Biochemist: The target is a blue (type 1) copper domain-containing protein from Sphingomonadales.

Target sequence: MADAQVVEVELSNFDFTPSTIRLDADKAYALHIVNTASGGHDFTAPEFFAASRVAPEDVASVRDGQVELGGGQTATIHLVPSAGTFSLICTHTGHALLGMKGTIVVS

Starting nanobody, numbered sequentially: EVKLVESGGGLVQPGGSLRLSCAASGSLSGFLIVGWYRQTPGKQRDLVADINHRGRTDYGDSVKGRFTISRDNTKNTVYLQMNSLKPEDTAVYYCYGVTAKDIEYWGQGTQVTVSS

Co-folded model of the target and the binder:
Amino acid sequence: MADAQVVEVELSNFDFTPSTIRLDADKAYALHIVNTASGGHDFTAPEFFAASRVAPEDVASVRDGQVELGGGQTATIHLVPSAGTFSLICTHTGHALLGMKGTIVVS
Amino acid sequence: EVKLVESGGGLVQPGGSLRLSCAASGSLSGFLIVGWYRQTPGKQRDLVADINHRGRTDYGDSVKGRFTISRDNTKNTVYLQMNSLKPEDTAVYYCYGVTAKDIEYWGQGTQVTVSS
């Protein structure tokens, strides 16, 4: 995972930015997830994480395909994704219905 | 195809209890979020309770302490235990779910009426 390309994703009320995350299959990334809101958000994409090789040191941060972040917190997940198109949602109450959704496209 | 089917609604006196069930025709384990919304005529649907795939629950302010949501993935069922019911709880209760593929499902609704 040395020299992994950094991909930034911002969690806010009530968006992922960018809402479409585009990655190359079989390439090493550092997925840098930042919650800029004061309330909690999560980055939940179980099929994406299951299709990825997550670095052993980061596996504990991705419980059941979810990265949970309190207000102002960050996480970095090192991974190598497999090709596919995957849904991303926030599972905090009402956030997905408010539009807190995204797509991860790995090609 | 997945369907969500509610049951357990009915007429109950103030202070009484009901348990609503929401049966998923497919696998409930595929849902990241499942829960209950309710609607009175002429109003928007209001959150009652939800539970995510990791067991985190939340409740609307008006039902906290009185209602309890749970999910049983082995029975493909979501439950809402409603205690200390008030006339204000009268509504159609809808089961709701969102899958890992961001597909939203809604049940047809079950009527709950709290009246003396």

Structural biologist: All structures and binding effects here are computed estimates that experiments would need to confirm.

Biochemist: Binder Ala100, in CDR3, rests on target Pro46. If I introduce A100N, does predicted binding go down?

Structural biologist: Yes, it drops. Asparagine loses that contact and only grazes target Glu47 and Ser87, although binder Ile33 now reaches target Ile89. The lost proline contact may be the cost.

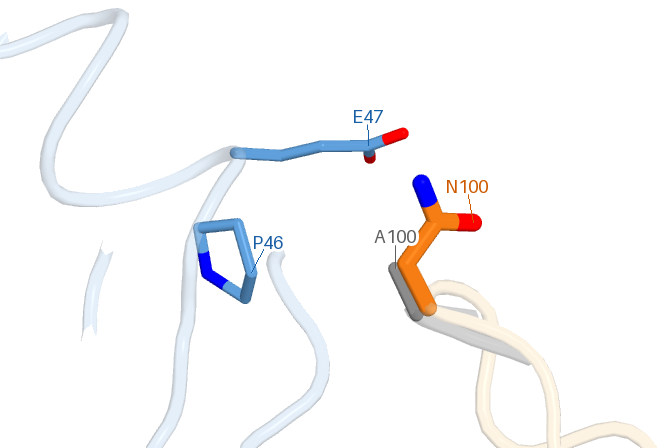
A100N beside target Pro46 and Glu47, with the old side chain gray, the new one orange and target residues blue. Dashes in these pictures mark polar contacts in a single prediction; the description keeps to bonds found in a majority of the models.

Biochemist: Leu32, in the binder's CDR1, packs against target Thr44, Pro46 and Ile89. Is the interaction likely to be reinforced by L32R?

Structural biologist: No, likely undermined severely. No reliable complex is predicted. A long, charged side chain probably suits this largely nonpolar patch poorly.

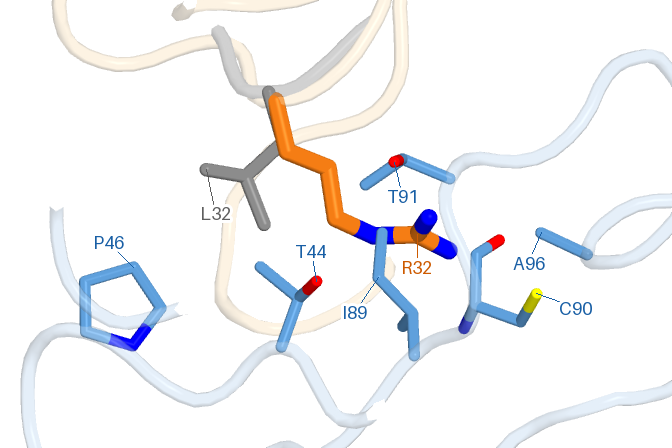
L32R laid onto the earlier design's pose, near target Thr44, Pro46, Ile89 and Thr91.

Biochemist: Binder Tyr96, in CDR3, lies against target Leu97. Following Y96I, how does the design compare with the current lead?

Structural biologist: It is predicted to bind far worse, with no convincing docked arrangement. Isoleucine is hydrophobic, but presumably lacks the ring's reach and flat face.

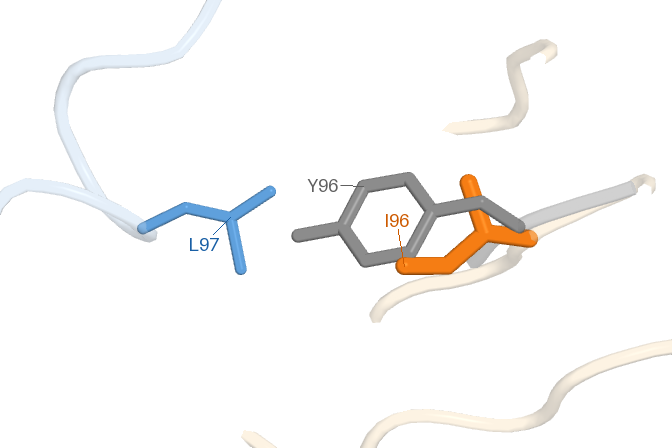
Y96I beside target Leu97.

Biochemist: Asn52, in the binder's CDR2, hydrogen-bonds to target Thr91. Would ordering N52D give me a better binder?

Structural biologist: No, the prediction is a much worse one, without a dependable binding mode. Aspartate keeps the size but cannot donate a hydrogen bond, and its charge may be costly to bury.

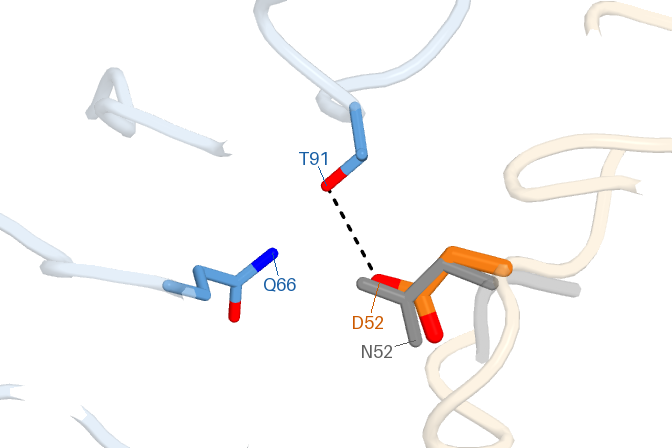
N52D near target Gln66 and Thr91.

Biochemist: Binder Asp102, in CDR3, touches target Ile89 and forms a salt bridge with target Lys101. Does D102Q hurt binding?

Structural biologist: No, predicted binding is essentially unchanged, and the lead stays. Glutamine keeps both neighbours, adds target Ser87 and hydrogen-bonds to the backbone of target Leu88 and Gly102. That may offset losing the salt bridge and a backbone hydrogen bond from binder Lys101 to target Ser87.

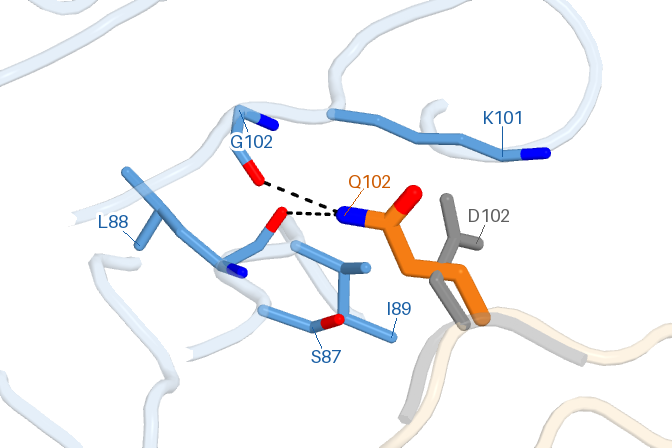
D102Q among target Ser87, Leu88, Ile89, Lys101 and Gly102.

Biochemist: Binder Ile33, in CDR1, sits against target Thr91. Does I33N make the nanobody stickier?

Structural biologist: Yes, it is predicted to be stickier, and becomes the current lead. Asparagine keeps the contact and hydrogen-bonds to the Thr91 backbone, probably satisfying a polar group that isoleucine cannot. Binder Leu32 also gains contact with target Thr91, and binder Val98 with target Ile89.

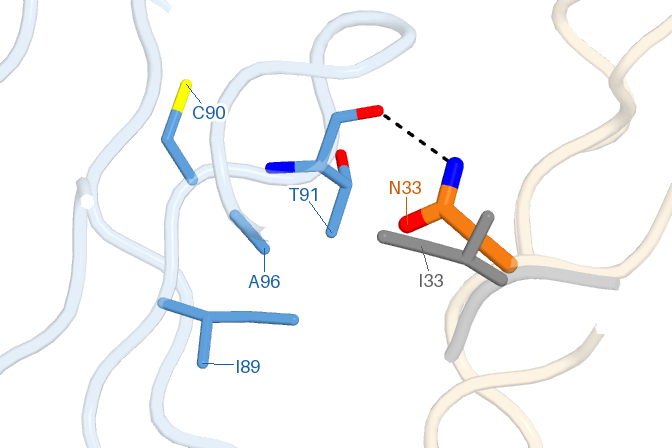
I33N near target Ile89, Cys90, Thr91 and Ala96.

Biochemist: With I33N in place, binder Ala100 still meets target Pro46. If I introduce A100N now, does binding go down?

Structural biologist: Yes, it drops in the model. Asparagine again leaves the proline and merely brushes target Glu47 and Ser87. Binder Arg54 gains a hydrogen bond to target Gln66, but binder Leu32 loses target Thr91, so reduced packing may outweigh the gain.

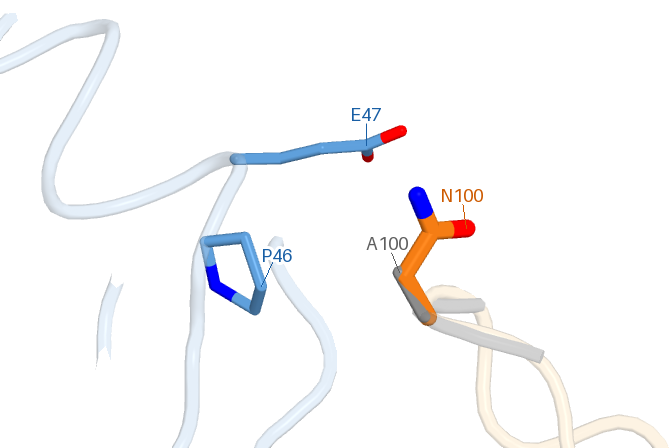
A100N beside target Pro46 and Glu47.

Biochemist: Binder Asp50, in CDR2, touches and hydrogen-bonds to target Thr93. Is the interaction likely to be reinforced by D50Q?

Structural biologist: No, likely badly undermined, and the complex cannot be modelled with confidence. The threonine's hydroxyl may need a short carboxylate here, whereas glutamine is longer and neutral.

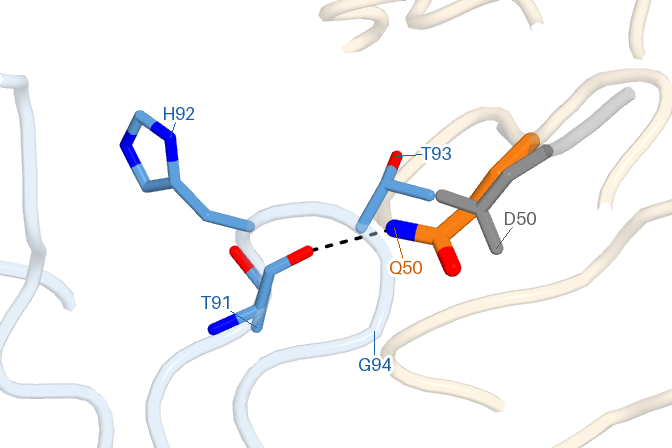
D50Q beside the target loop from Thr91 to Gly94.

Biochemist: Binder Asn52 still hydrogen-bonds to target Thr91. Following N52D on this background, how does binding compare with the lead's?

Structural biologist: It is predicted to be far weaker, again with no trustworthy complex. The extra hydrogen bond from binder Asn33 apparently cannot make up for replacing this neutral amide.

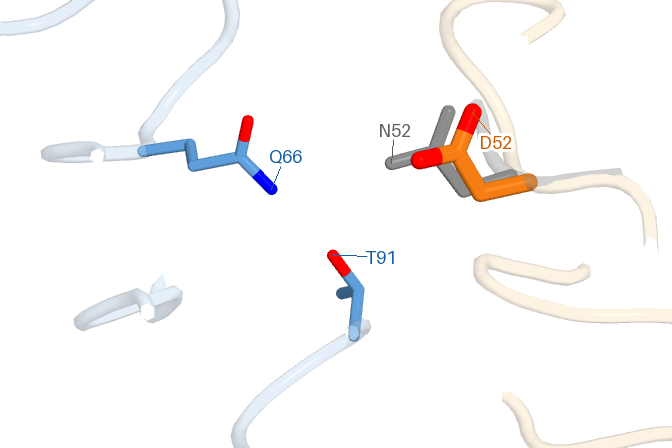
N52D near target Gln66 and Thr91.

Biochemist: Binder Val98, in CDR3, contacts target Ile89. Would ordering V98L give me a better binder?

Structural biologist: Yes, a better one by prediction, so V98L joins I33N in the lead. Leucine has the same partner, and its extra reach plausibly makes the hydrophobic fit snugger.

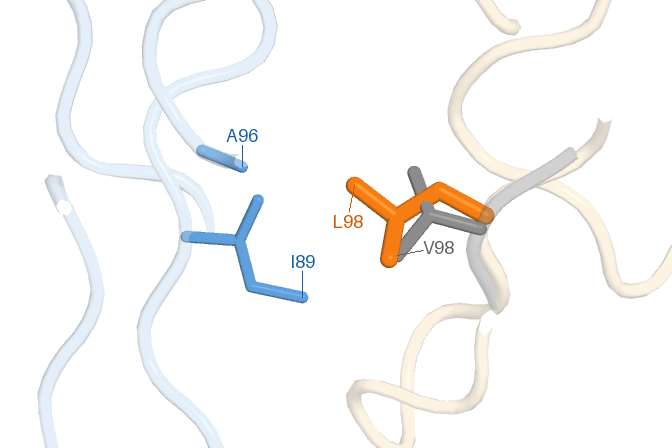
V98L near target Ile89 and Ala96.

Biochemist: Binder Arg54, in CDR2, lies along target Arg63, Asp64 and Gln66, forming a salt bridge with Asp64 despite the like charge of Arg63. Does R54K hurt?

Structural biologist: Yes, it hurts predicted binding. Lysine still touches target Asp64 and Gln66, but loses the salt bridge and the Arg63 contact. Positive charge alone seems insufficient without arginine's broad guanidinium group.

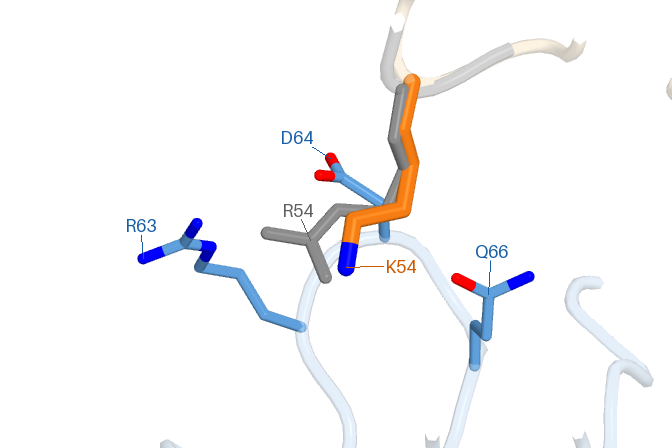
R54K beside target Arg63, Asp64 and Gln66.

Biochemist: Binder Asp58, in CDR2, leans on target Thr93, now without the hydrogen bond it makes in the starting design. Does D58G make the nanobody stickier?

Structural biologist: Yes, stickier in the model, and it is carried forward. Glycine hardly touches Thr93, and binder Arg54 loses target Gln66, so contacts don't explain the gain. Removing a poorly satisfied charge close to binder Asp50 might help.

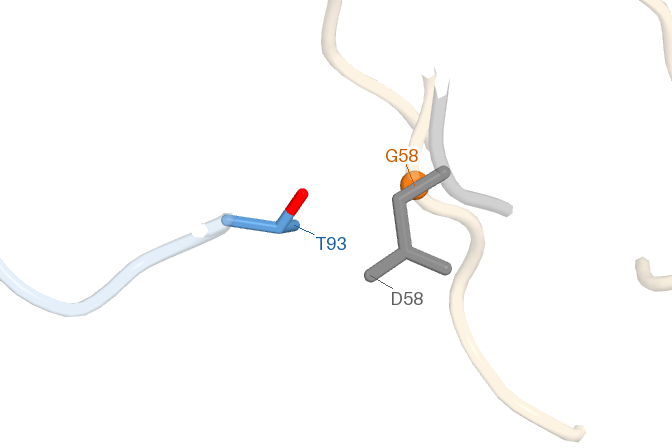
D58G beside target Thr93.

Biochemist: The lead now carries I33N + V98L + D58G, with binder Ala100 on target Pro46. If I introduce A100N here, does binding go down?

Structural biologist: No, predicted binding holds steady, and the lead keeps alanine. This time asparagine stays against the proline, though binder Lys101 loses its backbone hydrogen bond to target Ser87. Across the three backgrounds, tolerance seems to follow the proline contact.

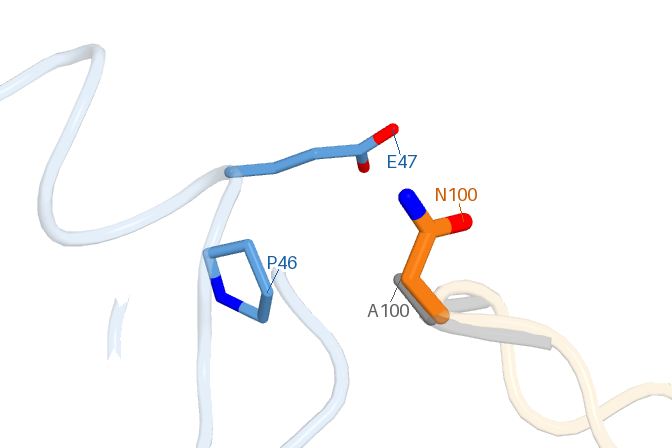
A100N beside target Pro46 and Glu47.

Biochemist: Binder Arg54 retains target Arg63 and its salt bridge to target Asp64. Is the interaction likely to be reinforced by R54D?

Structural biologist: No, likely undermined. Aspartate puts a negative charge near Asp64, probably turning attraction into repulsion. Binder His53 trades its hydrogen bond to the Asp64 backbone for one to target Gln66, and the backbone of binder Gly58 gains one to target Thr93, apparently without compensating.

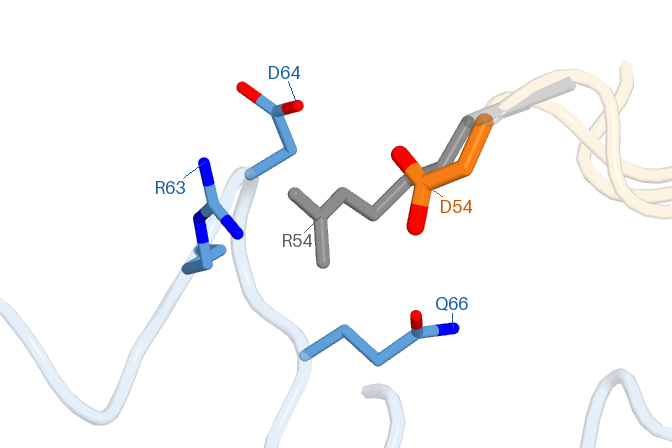
R54D beside target Arg63, Asp64 and Gln66.

Biochemist: Binder Gly58 only skims target Thr93. Following G58H, how does the design compare with the current lead?

Structural biologist: It is expected to bind far worse, although histidine packs against Thr93 and binder Arg54 regains target Gln66. With glycine beating both aspartate and histidine, I infer that this spot favors minimal bulk or a flexible backbone.

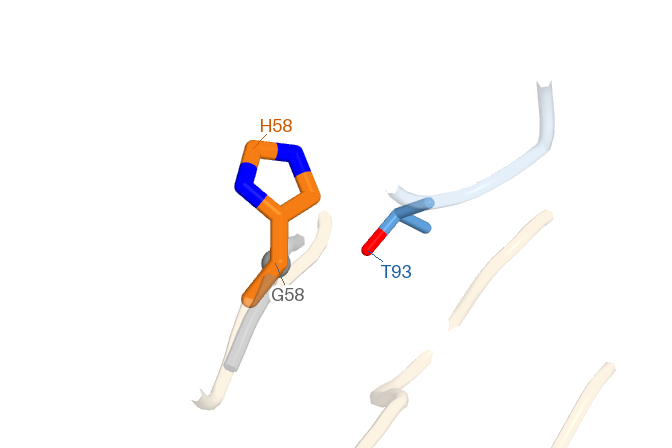
G58H beside target Thr93.

Biochemist: Binder Leu98 packs against target Ile89. Would ordering L98T give me a better binder?

Structural biologist: No, a worse one is predicted. Threonine scarcely reaches Ile89, and contact with target Thr91 is lost by binder Leu32 and gained by binder Asn52. Together with valine, this suggests that nonpolar reach matters here.

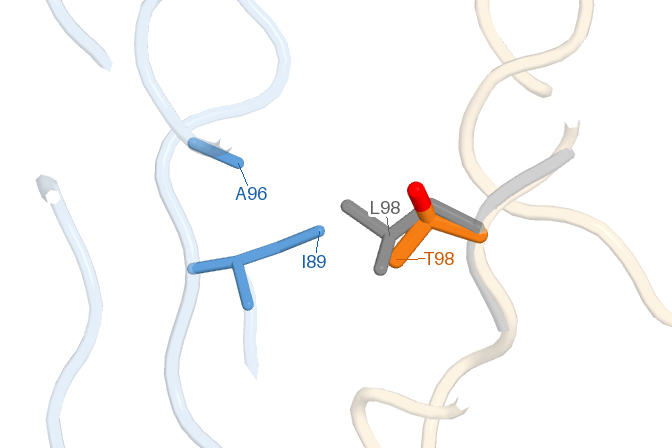
L98T near target Ile89 and Ala96.

Biochemist: Back at binder Arg54, which touches target Arg63 and pairs with target Asp64, does R54Y hurt binding?

Structural biologist: Yes, predicted binding suffers greatly. Tyrosine contacts target Arg63, Asp64 and Gln66 and hydrogen-bonds to the backbone of the first two. Like lysine and aspartate, it lacks the salt bridge, a plausible shared cause, though contacts don't explain why it fares worst.

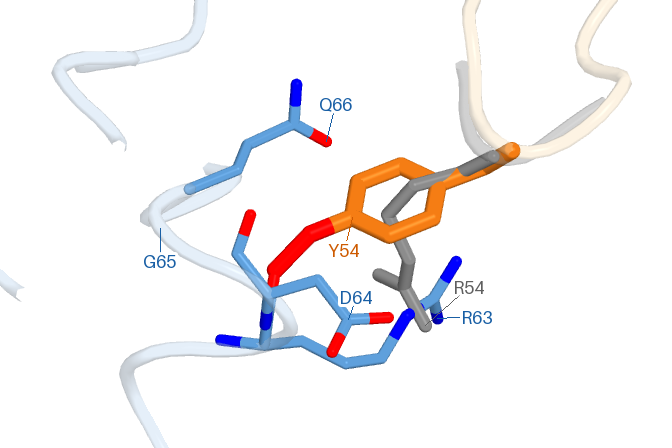
R54Y beside the target stretch from Arg63 to Gln66.

Biochemist: Binder Leu32 now nestles against target Thr44, Ile89 and Thr91. Does L32S make the nanobody stickier?

Structural biologist: No, it is predicted to be much less sticky. Serine makes only glancing contact with all three, and the salt bridge from binder Glu104 to target Lys101 disappears. Given arginine's result too, the site probably needs a medium-sized hydrophobic side chain.

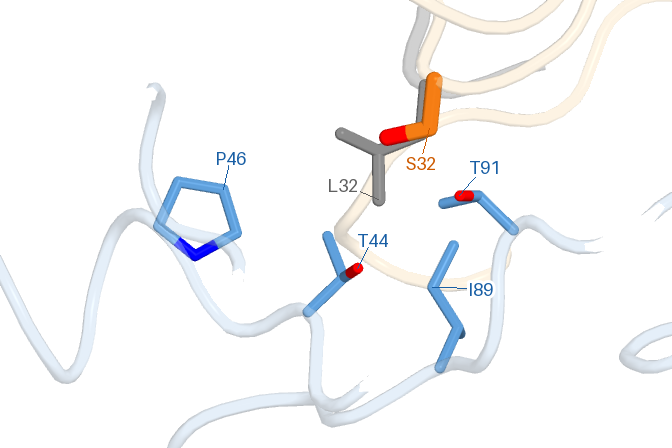
L32S near target Thr44, Pro46, Ile89 and Thr91.

Biochemist: Which design is best overall?

Structural biologist: The one with I33N + V98L + D58G. It has a confidently modelled interface and is predicted to bind far better than the starting nanobody.

Final sequence: EVKLVESGGGLVQPGGSLRLSCAASGSLSGFLNVGWYRQTPGKQRDLVADINHRGRTGYGDSVKGRFTISRDNTKNTVYLQMNSLKPEDTAVYYCYGLTAKDIEYWGQGTQVTVSS

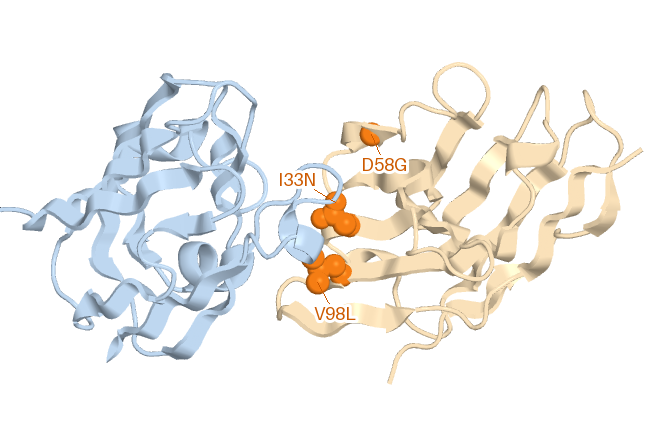
The final complex, with the target pale blue, the binder pale orange and the changed side chains as orange spheres.

Biochemist: What does this target want from a binder?

Structural biologist: The predictions favor hydrophobic packing around a closely matched polar core. Binder Leu32 and Leu98 cover target Ile89, and the ring of binder Tyr96 meets target Leu97. The target loop holding Thr91 and Thr93 prefers short hydrogen-bonding partners: binder Asn33, Asn52 and Asp50, with glycine at binder position 58. Binder position 54 favors arginine, paired with target Asp64.

Salt bridges from binder Arg56 to target Asp42 and Glu68, and from binder Lys101 to target Glu47, are also modelled, though no substitution tests them. Binder position 102 accepts aspartate or glutamine, while alanine at 100 is the dependable partner for target Pro46.

On the binder, the predictions argue against polar or charged replacements at 32, threonine at 98, isoleucine at 96, an acid at 52, glutamine at 50, bulk at 58, and lysine, aspartate or tyrosine at 54. Extra contacts alone do not guarantee stronger predicted binding.